# A minibinder against an AIG1-type G domain

The chemical problem at this site was how to cover a surface on which opposite charges sat among small nonpolar patches and exposed backbone. The target, an AIG1-type G domain-containing protein from Cyprinidae, presented acids and arginines close together, so a binder side chain that attracted one residue risked repelling its neighbour.

Target sequence: MIIVLLGKSVSENSRVGNFILGRAAFDSEAPPDVVERVGGRLKDRHVIIINSPQLLQTNISDHQITQTVRECVSLSDPGPHVIVLLLEHEQCSTEEQERVEKLLDSFSERLFQHTMVLSTQEPTETNDILQEIIQKCSDRHFSLQRSSSPDDLLRAFEDIVKMNDGRHLDVGHFSRSS

The starting binder, 63 residues long, faced this surface with two helices: MTEEELEELYQLMREESRNLQRIYRRAERDGELSEEEAERVRSMIRRMMRFAEYLGERIFFGQ

Predicted complex (target, then binder):
Amino acid sequence: MIIVLLGKSVSENSRVGNFILGRAAFDSEAPPDVVERVGGRLKDRHVIIINSPQLLQTNISDHQITQTVRECVSLSDPGPHVIVLLLEHEQCSTEEQERVEKLLDSFSERLFQHTMVLSTQEPTETNDILQEIIQKCSDRHFSLQRSSSPDDLLRAFEDIVKMNDGRHLDVGHFSRSS
Amino acid sequence: MTEEELEELYQLMREESRNLQRIYRRAERDGELSEEEAERVRSMIRRMMRFAEYLGERIFFGQ
């Protein structure tokens, strides 16, 4: 099972990746512009994590988005089964929504069929923009708490795989000059 | 290889792949790479990460 973590915080991406792998596989002080592929197990399931802590940052140009998407696709070979958008209630704005929409245009229309939202902080209030993104992901949202079970997260991933008949996302073609 | 050598190689491959990514991103940003050169470098980074993944599987999940 190939899982892509998209976020804007090295520390939060590392925390989530380490929770999934059950070990200190990712460094919270790593450079944000590094994409890594690390294998492990979530319970008895073999998983591969593609960690990209920079893709949801709003200060990235359209060229940088295209380049980083190409790298994530290249590193997710043969293609991801699950996309995880690390988004927080109080930090989700129209800029984040536009970034998510640009990512979809860069990958494929089918990206939402493989995607869930993951939050690490308890919401203090409703965020309408985040709710719109969650709705596009077929209401797939996981709130990762200190008491959260690896079983519940694995079940969420397996539900996505089952809904896609065990198929990974077909990696989009990259634009090529002919 | 000994278990110690395997761990050292695993960490080395991860470190070198990170360093190559940083160099690649700087060179690409500065316009120093053609599209063909950029693709070759991306392919090398991918192969290094796949090797590090293989080594990690041997270390953490046995042979």

All structures and binding changes described here came from computation, and none was observed in an experiment. Each mutant was compared with the parent, meaning the best design up to that point.

## The strands and neighbouring loops

The first mutation, R to E at position 18 in helix 1, was predicted to diminish binding severely. In the parent, R18 lay against the target's V34 and E36 and formed a salt bridge with E36. The mutant could not be placed reliably on the target. Charge reversal probably turned an attraction into a repulsion, and the starting design was kept.

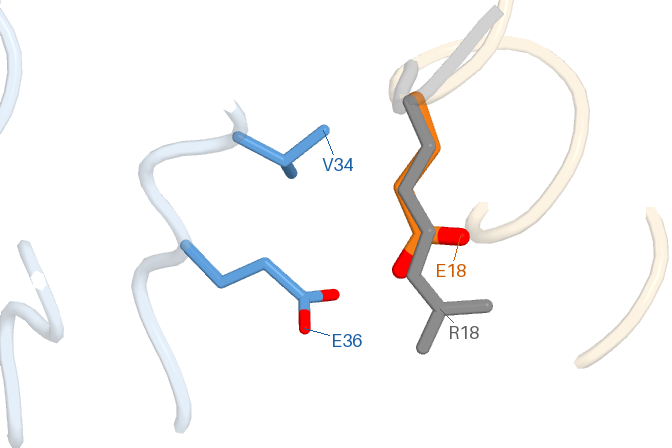
R to E at position 18, overlaid on the parent's pose near V34 and E36, with the old side chain gray, the new one orange and target residues blue. Here and below, any dashes link polar atoms that lie close in one sampled model; the description keeps to bonds found in a majority of the models.

Changing F to Y at position 60, in helix 2, was predicted to be neutral. Either ring rested against the target's R23, and the added hydroxyl found no hydrogen-bond partner on the target. The parent retained F60.

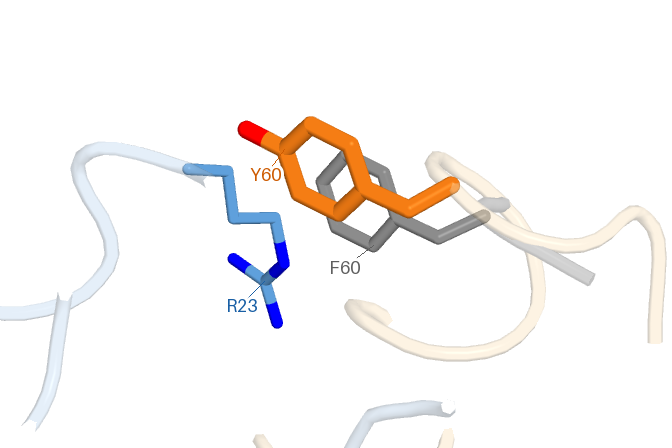
F to Y at position 60, beside the target's R23.

The mutation E to L at position 53 was expected to hurt binding and was dropped. E53 had both touched the target's R37 and formed a salt bridge with it. Leucine contacted R37 and V38 but could not pair with a charge, and the binder's R50 also lost its packing against R37. Extra nonpolar contact apparently did not repay the lost ion pair.

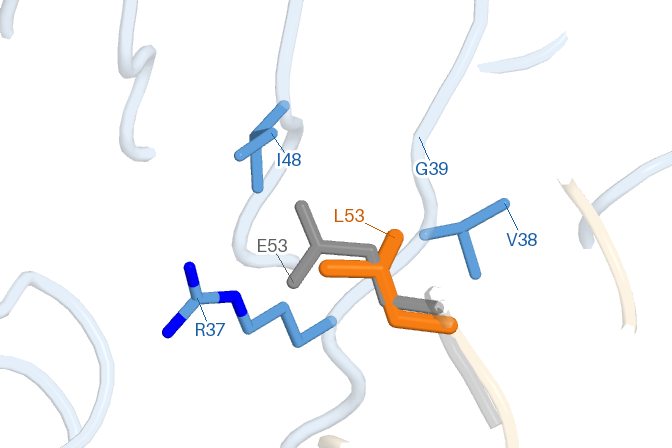
E to L at position 53, with target residues R37, V38, G39 and I48.

## The helical flank

Replacing R with N at position 25, in helix 1, was predicted to leave binding about the same. Arginine had formed a salt bridge with the target's E71, leaned on D33 and hydrogen-bonded to the D33 backbone. Asparagine preserved that backbone bond and added hydrogen bonds to the target's Q67, which may have offset the losses. R25 stayed.

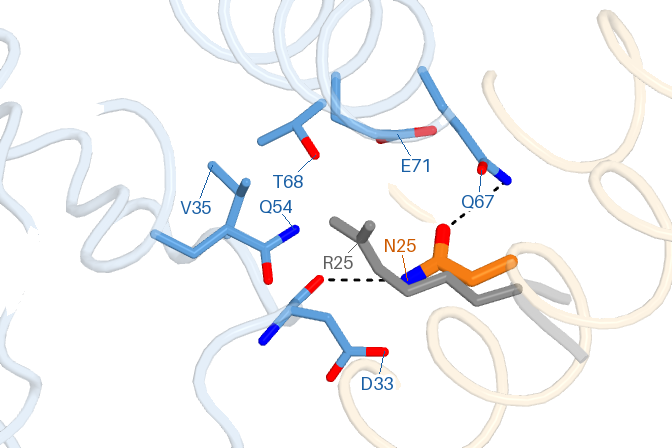
R to N at position 25, among target residues including D33, Q67 and E71.

In helix 2, R to H at position 42 was also predicted to be neutral. R42 had sat near the like charge of the target's R70, whereas histidine only grazed the target's E71 and S74. Removing an apparent repulsion brought no clear gain, and the parent was unchanged.

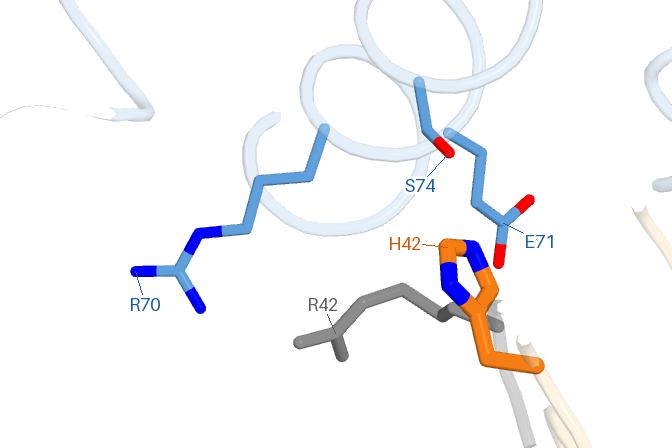
R to H at position 42, with the target's R70, E71 and S74.

## From the strands to the rim

The mutation R to W at position 14, in helix 1, was predicted to be strongly deleterious and was discarded. R14 had hydrogen-bonded to the backbone of the target's A25 and formed a salt bridge with E36. With tryptophan, no dependable binding arrangement emerged. A rigid, uncharged ring could not supply the salt bridge and may also have been too bulky.

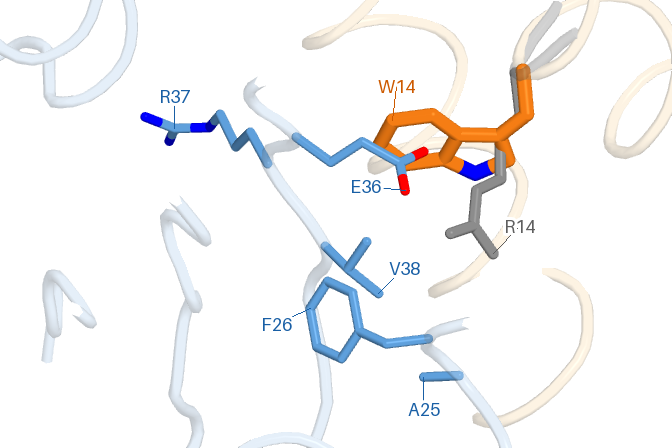
R to W at position 14, overlaid on the parent's pose near target residues including A25, F26 and E36.

Exchanging E for R at position 57, in helix 2, was predicted to diminish binding. Glutamate had hydrogen-bonded to the target's H46, while arginine made no lasting contact with the target. A positive charge may have been unwelcome so near the target's R41. E57 was retained.

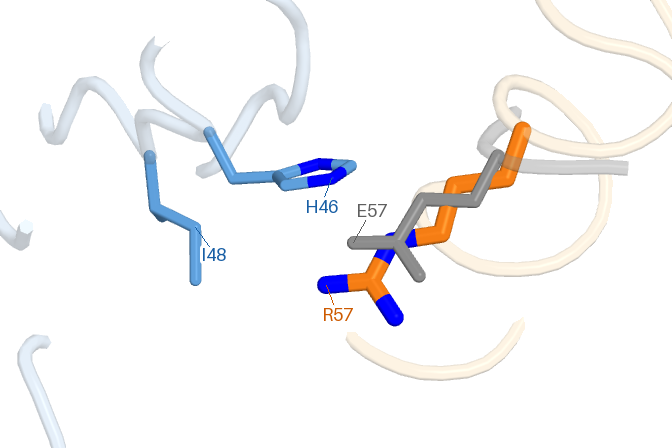
E to R at position 57, with the target's H46 and I48.

For R to F at position 46, also in helix 2, the prediction was essentially no change in binding. The mutant gave up a hydrogen bond to the target's S74 and instead set its ring against L75. The polar and nonpolar contacts seemed to be of similar worth, and R46 remained.

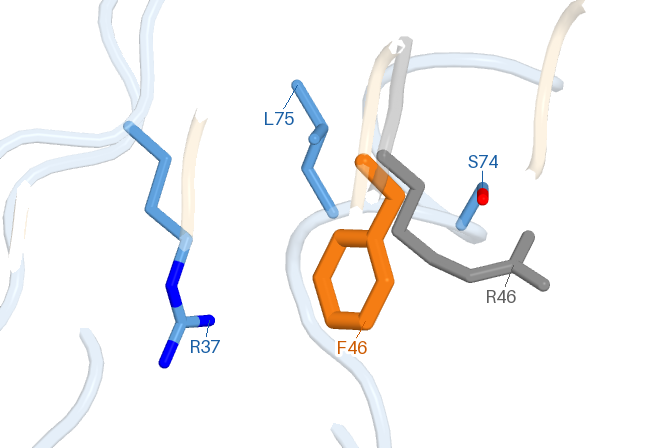
R to F at position 46, with the target's R37, S74 and L75.

The mutation F to Y at position 61, near the end of helix 2, was predicted to boost binding. Phenylalanine had lain against the target's G40 and R41. Tyrosine preserved those contacts, touched the target's R23, and hydrogen-bonded to both R23 and the R41 backbone. Unlike the same substitution at position 60, this one found polar partners, which probably explained the gain. The mutant became the parent.

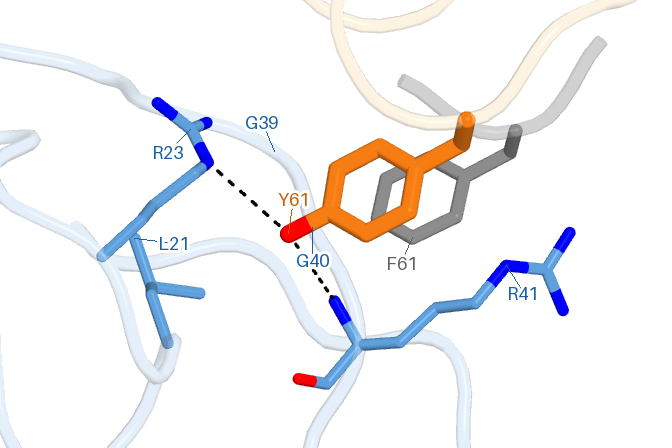
F to Y at position 61, among target residues including R23, G40 and R41.

Back in helix 1, R to M at position 22 was expected to help. Both side chains packed against P31 in a target loop, while elsewhere the binder's Y61 lost its packing on the target's R23. These contacts did not account for the gain, although an uncharged, flexible chain plausibly suited the nonpolar proline ring better. M22 was carried forward alongside Y61.

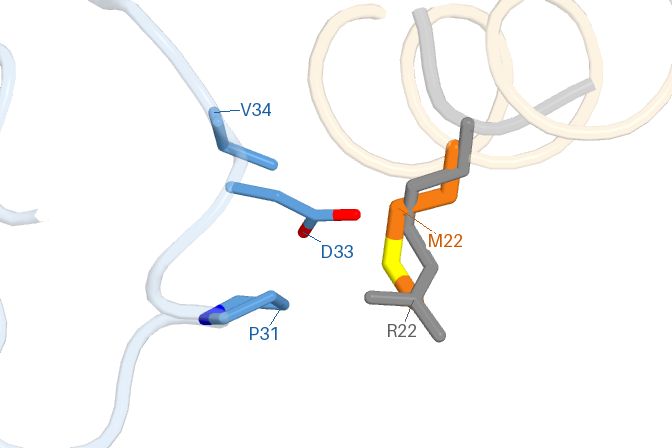
R to M at position 22, with the target's P31, D33 and V34.

## The strand face under helix 2

The mutation E to Y at position 57 was predicted to have little effect on binding. In this parent, E57 only brushed the target's G39, G40, R41 and H46. Tyrosine lay across the glycines and hydrogen-bonded to the backbone of G40 and V47, yet the fuller contact brought no advantage, so E57 stayed. Taken with the arginine mutant, this suggested that the position did not require an acid but disfavored a positive charge.

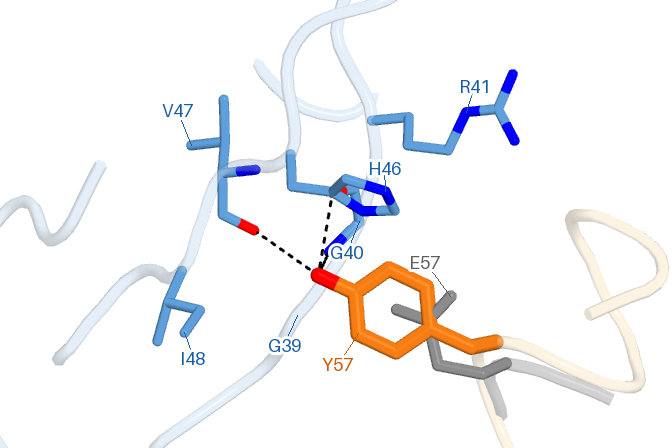
E to Y at position 57, among target residues including G39, G40 and V47.

Shortening M to A at position 49 was predicted to be beneficial. Methionine had touched the target's E36 and L75, whereas alanine touched R37. The binder's R25 lost its packing on the target's D33 and its salt bridge with E71, and the binder's R14 came near the like charge of the target's R23. The contacts offered no clear explanation, though removing methionine may have let the helix settle differently. This mutant became the parent.

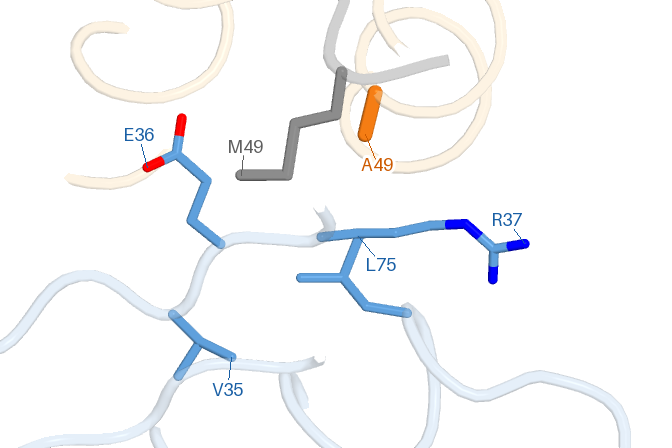
M to A at position 49, with the target's V35, E36, R37 and L75.

Enlarging the same residue, A to I at position 49, was predicted to be neutral. Isoleucine kept contact with the target's R37 and reached L75. The binder's R25 regained its contacts with D33 and E71, while its Q21 and M22 lost packing on the target's E71 and V34, respectively. Because isoleucine did about as well as alanine, small size alone was unlikely to explain the earlier gain. A49 was kept.

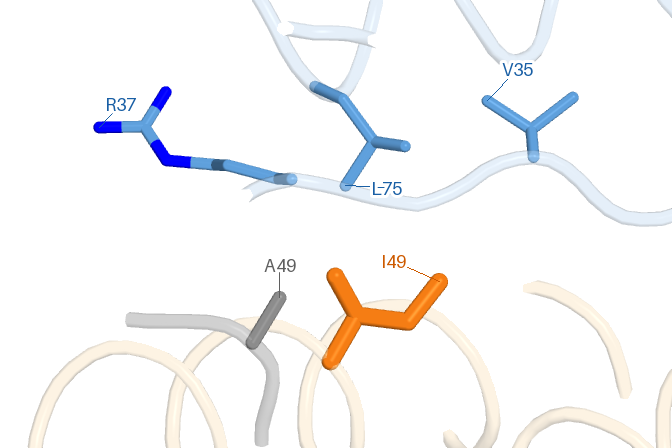
A to I at position 49, with the target's V35, R37 and L75.

## The target helix around E71 and S74

The mutation R to D at position 42 was expected to hurt binding greatly and was not adopted. In this parent, R42 lay against the target's R70 and E71. Aspartate hydrogen-bonded to S74 instead but formed no salt bridge with R70, and the binder's R25 lost contact with the target's T68. Since histidine had been tolerated earlier, placing a negative charge near E71 seemed a likelier cause than losing arginine.

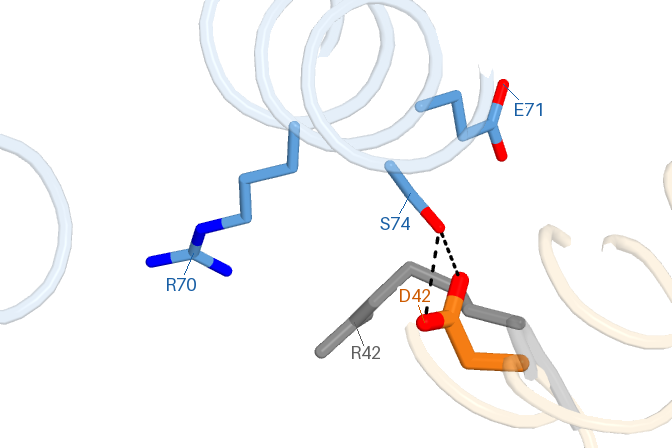
R to D at position 42, with the target's R70, E71 and S74.

Substituting W for R at position 46 was predicted to be deleterious. Where arginine had hydrogen-bonded to the target's S74, tryptophan bonded to the S74 backbone and rested against L75 and D77. The added contacts did not explain the decline. Phenylalanine had been neutral in an earlier parent, so the larger ring may have fitted awkwardly or shielded D77 from water. R46 was retained.

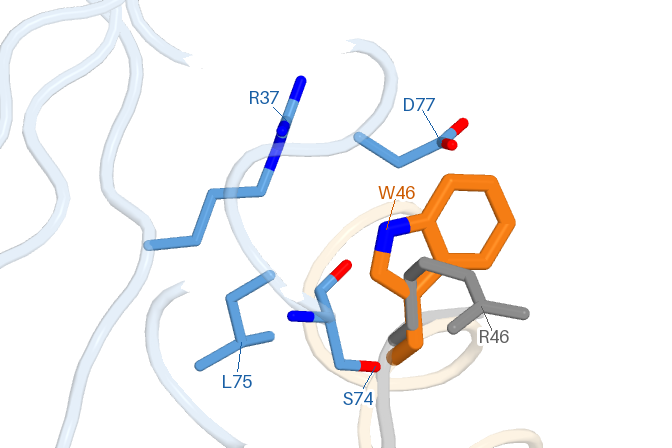
R to W at position 46, with the target's R37, S74, L75 and D77.

## The complete interface

The best design combined F to Y at position 61, R to M at position 22 and M to A at position 49. It had a confidently modelled interface and was predicted to bind far better than the starting design.

Final sequence: MTEEELEELYQLMREESRNLQMIYRRAERDGELSEEEAERVRSMIRRMARFAEYLGERIFYGQ

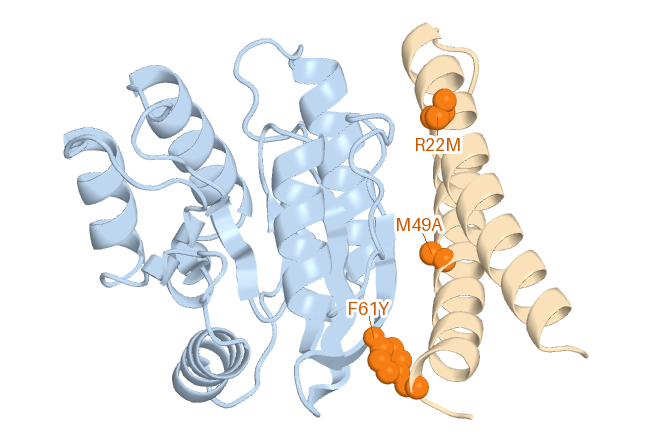
The whole final complex, with the target pale blue, the binder pale orange and the side chains that differ from the start as orange spheres.

The predictions favored arginines at binder positions 14 and 18, paired with the target's E36, and glutamate at position 53, paired with the target's R37. These appeared to carry the interface, although only one replacement was tried at each. Around them, the predictions favored tyrosine at position 61 to bond with the target's R23 and R41 backbone, methionine at position 22 against the target's P31 and V34, and alanine or isoleucine at position 49.

Other binder positions allowed some choice: R or N at 25, R or H at 42, R or F at 46, E or Y at 57, and F or Y at 60. The predictions argued against an acid at 18 or 42, tryptophan at 14 or 46, leucine at 53 and arginine at 57. Overall, they favored preserving the ion pairs to the target's E36 and R37 and matching each surrounding side chain to its local partners, since added contact alone did not reliably help.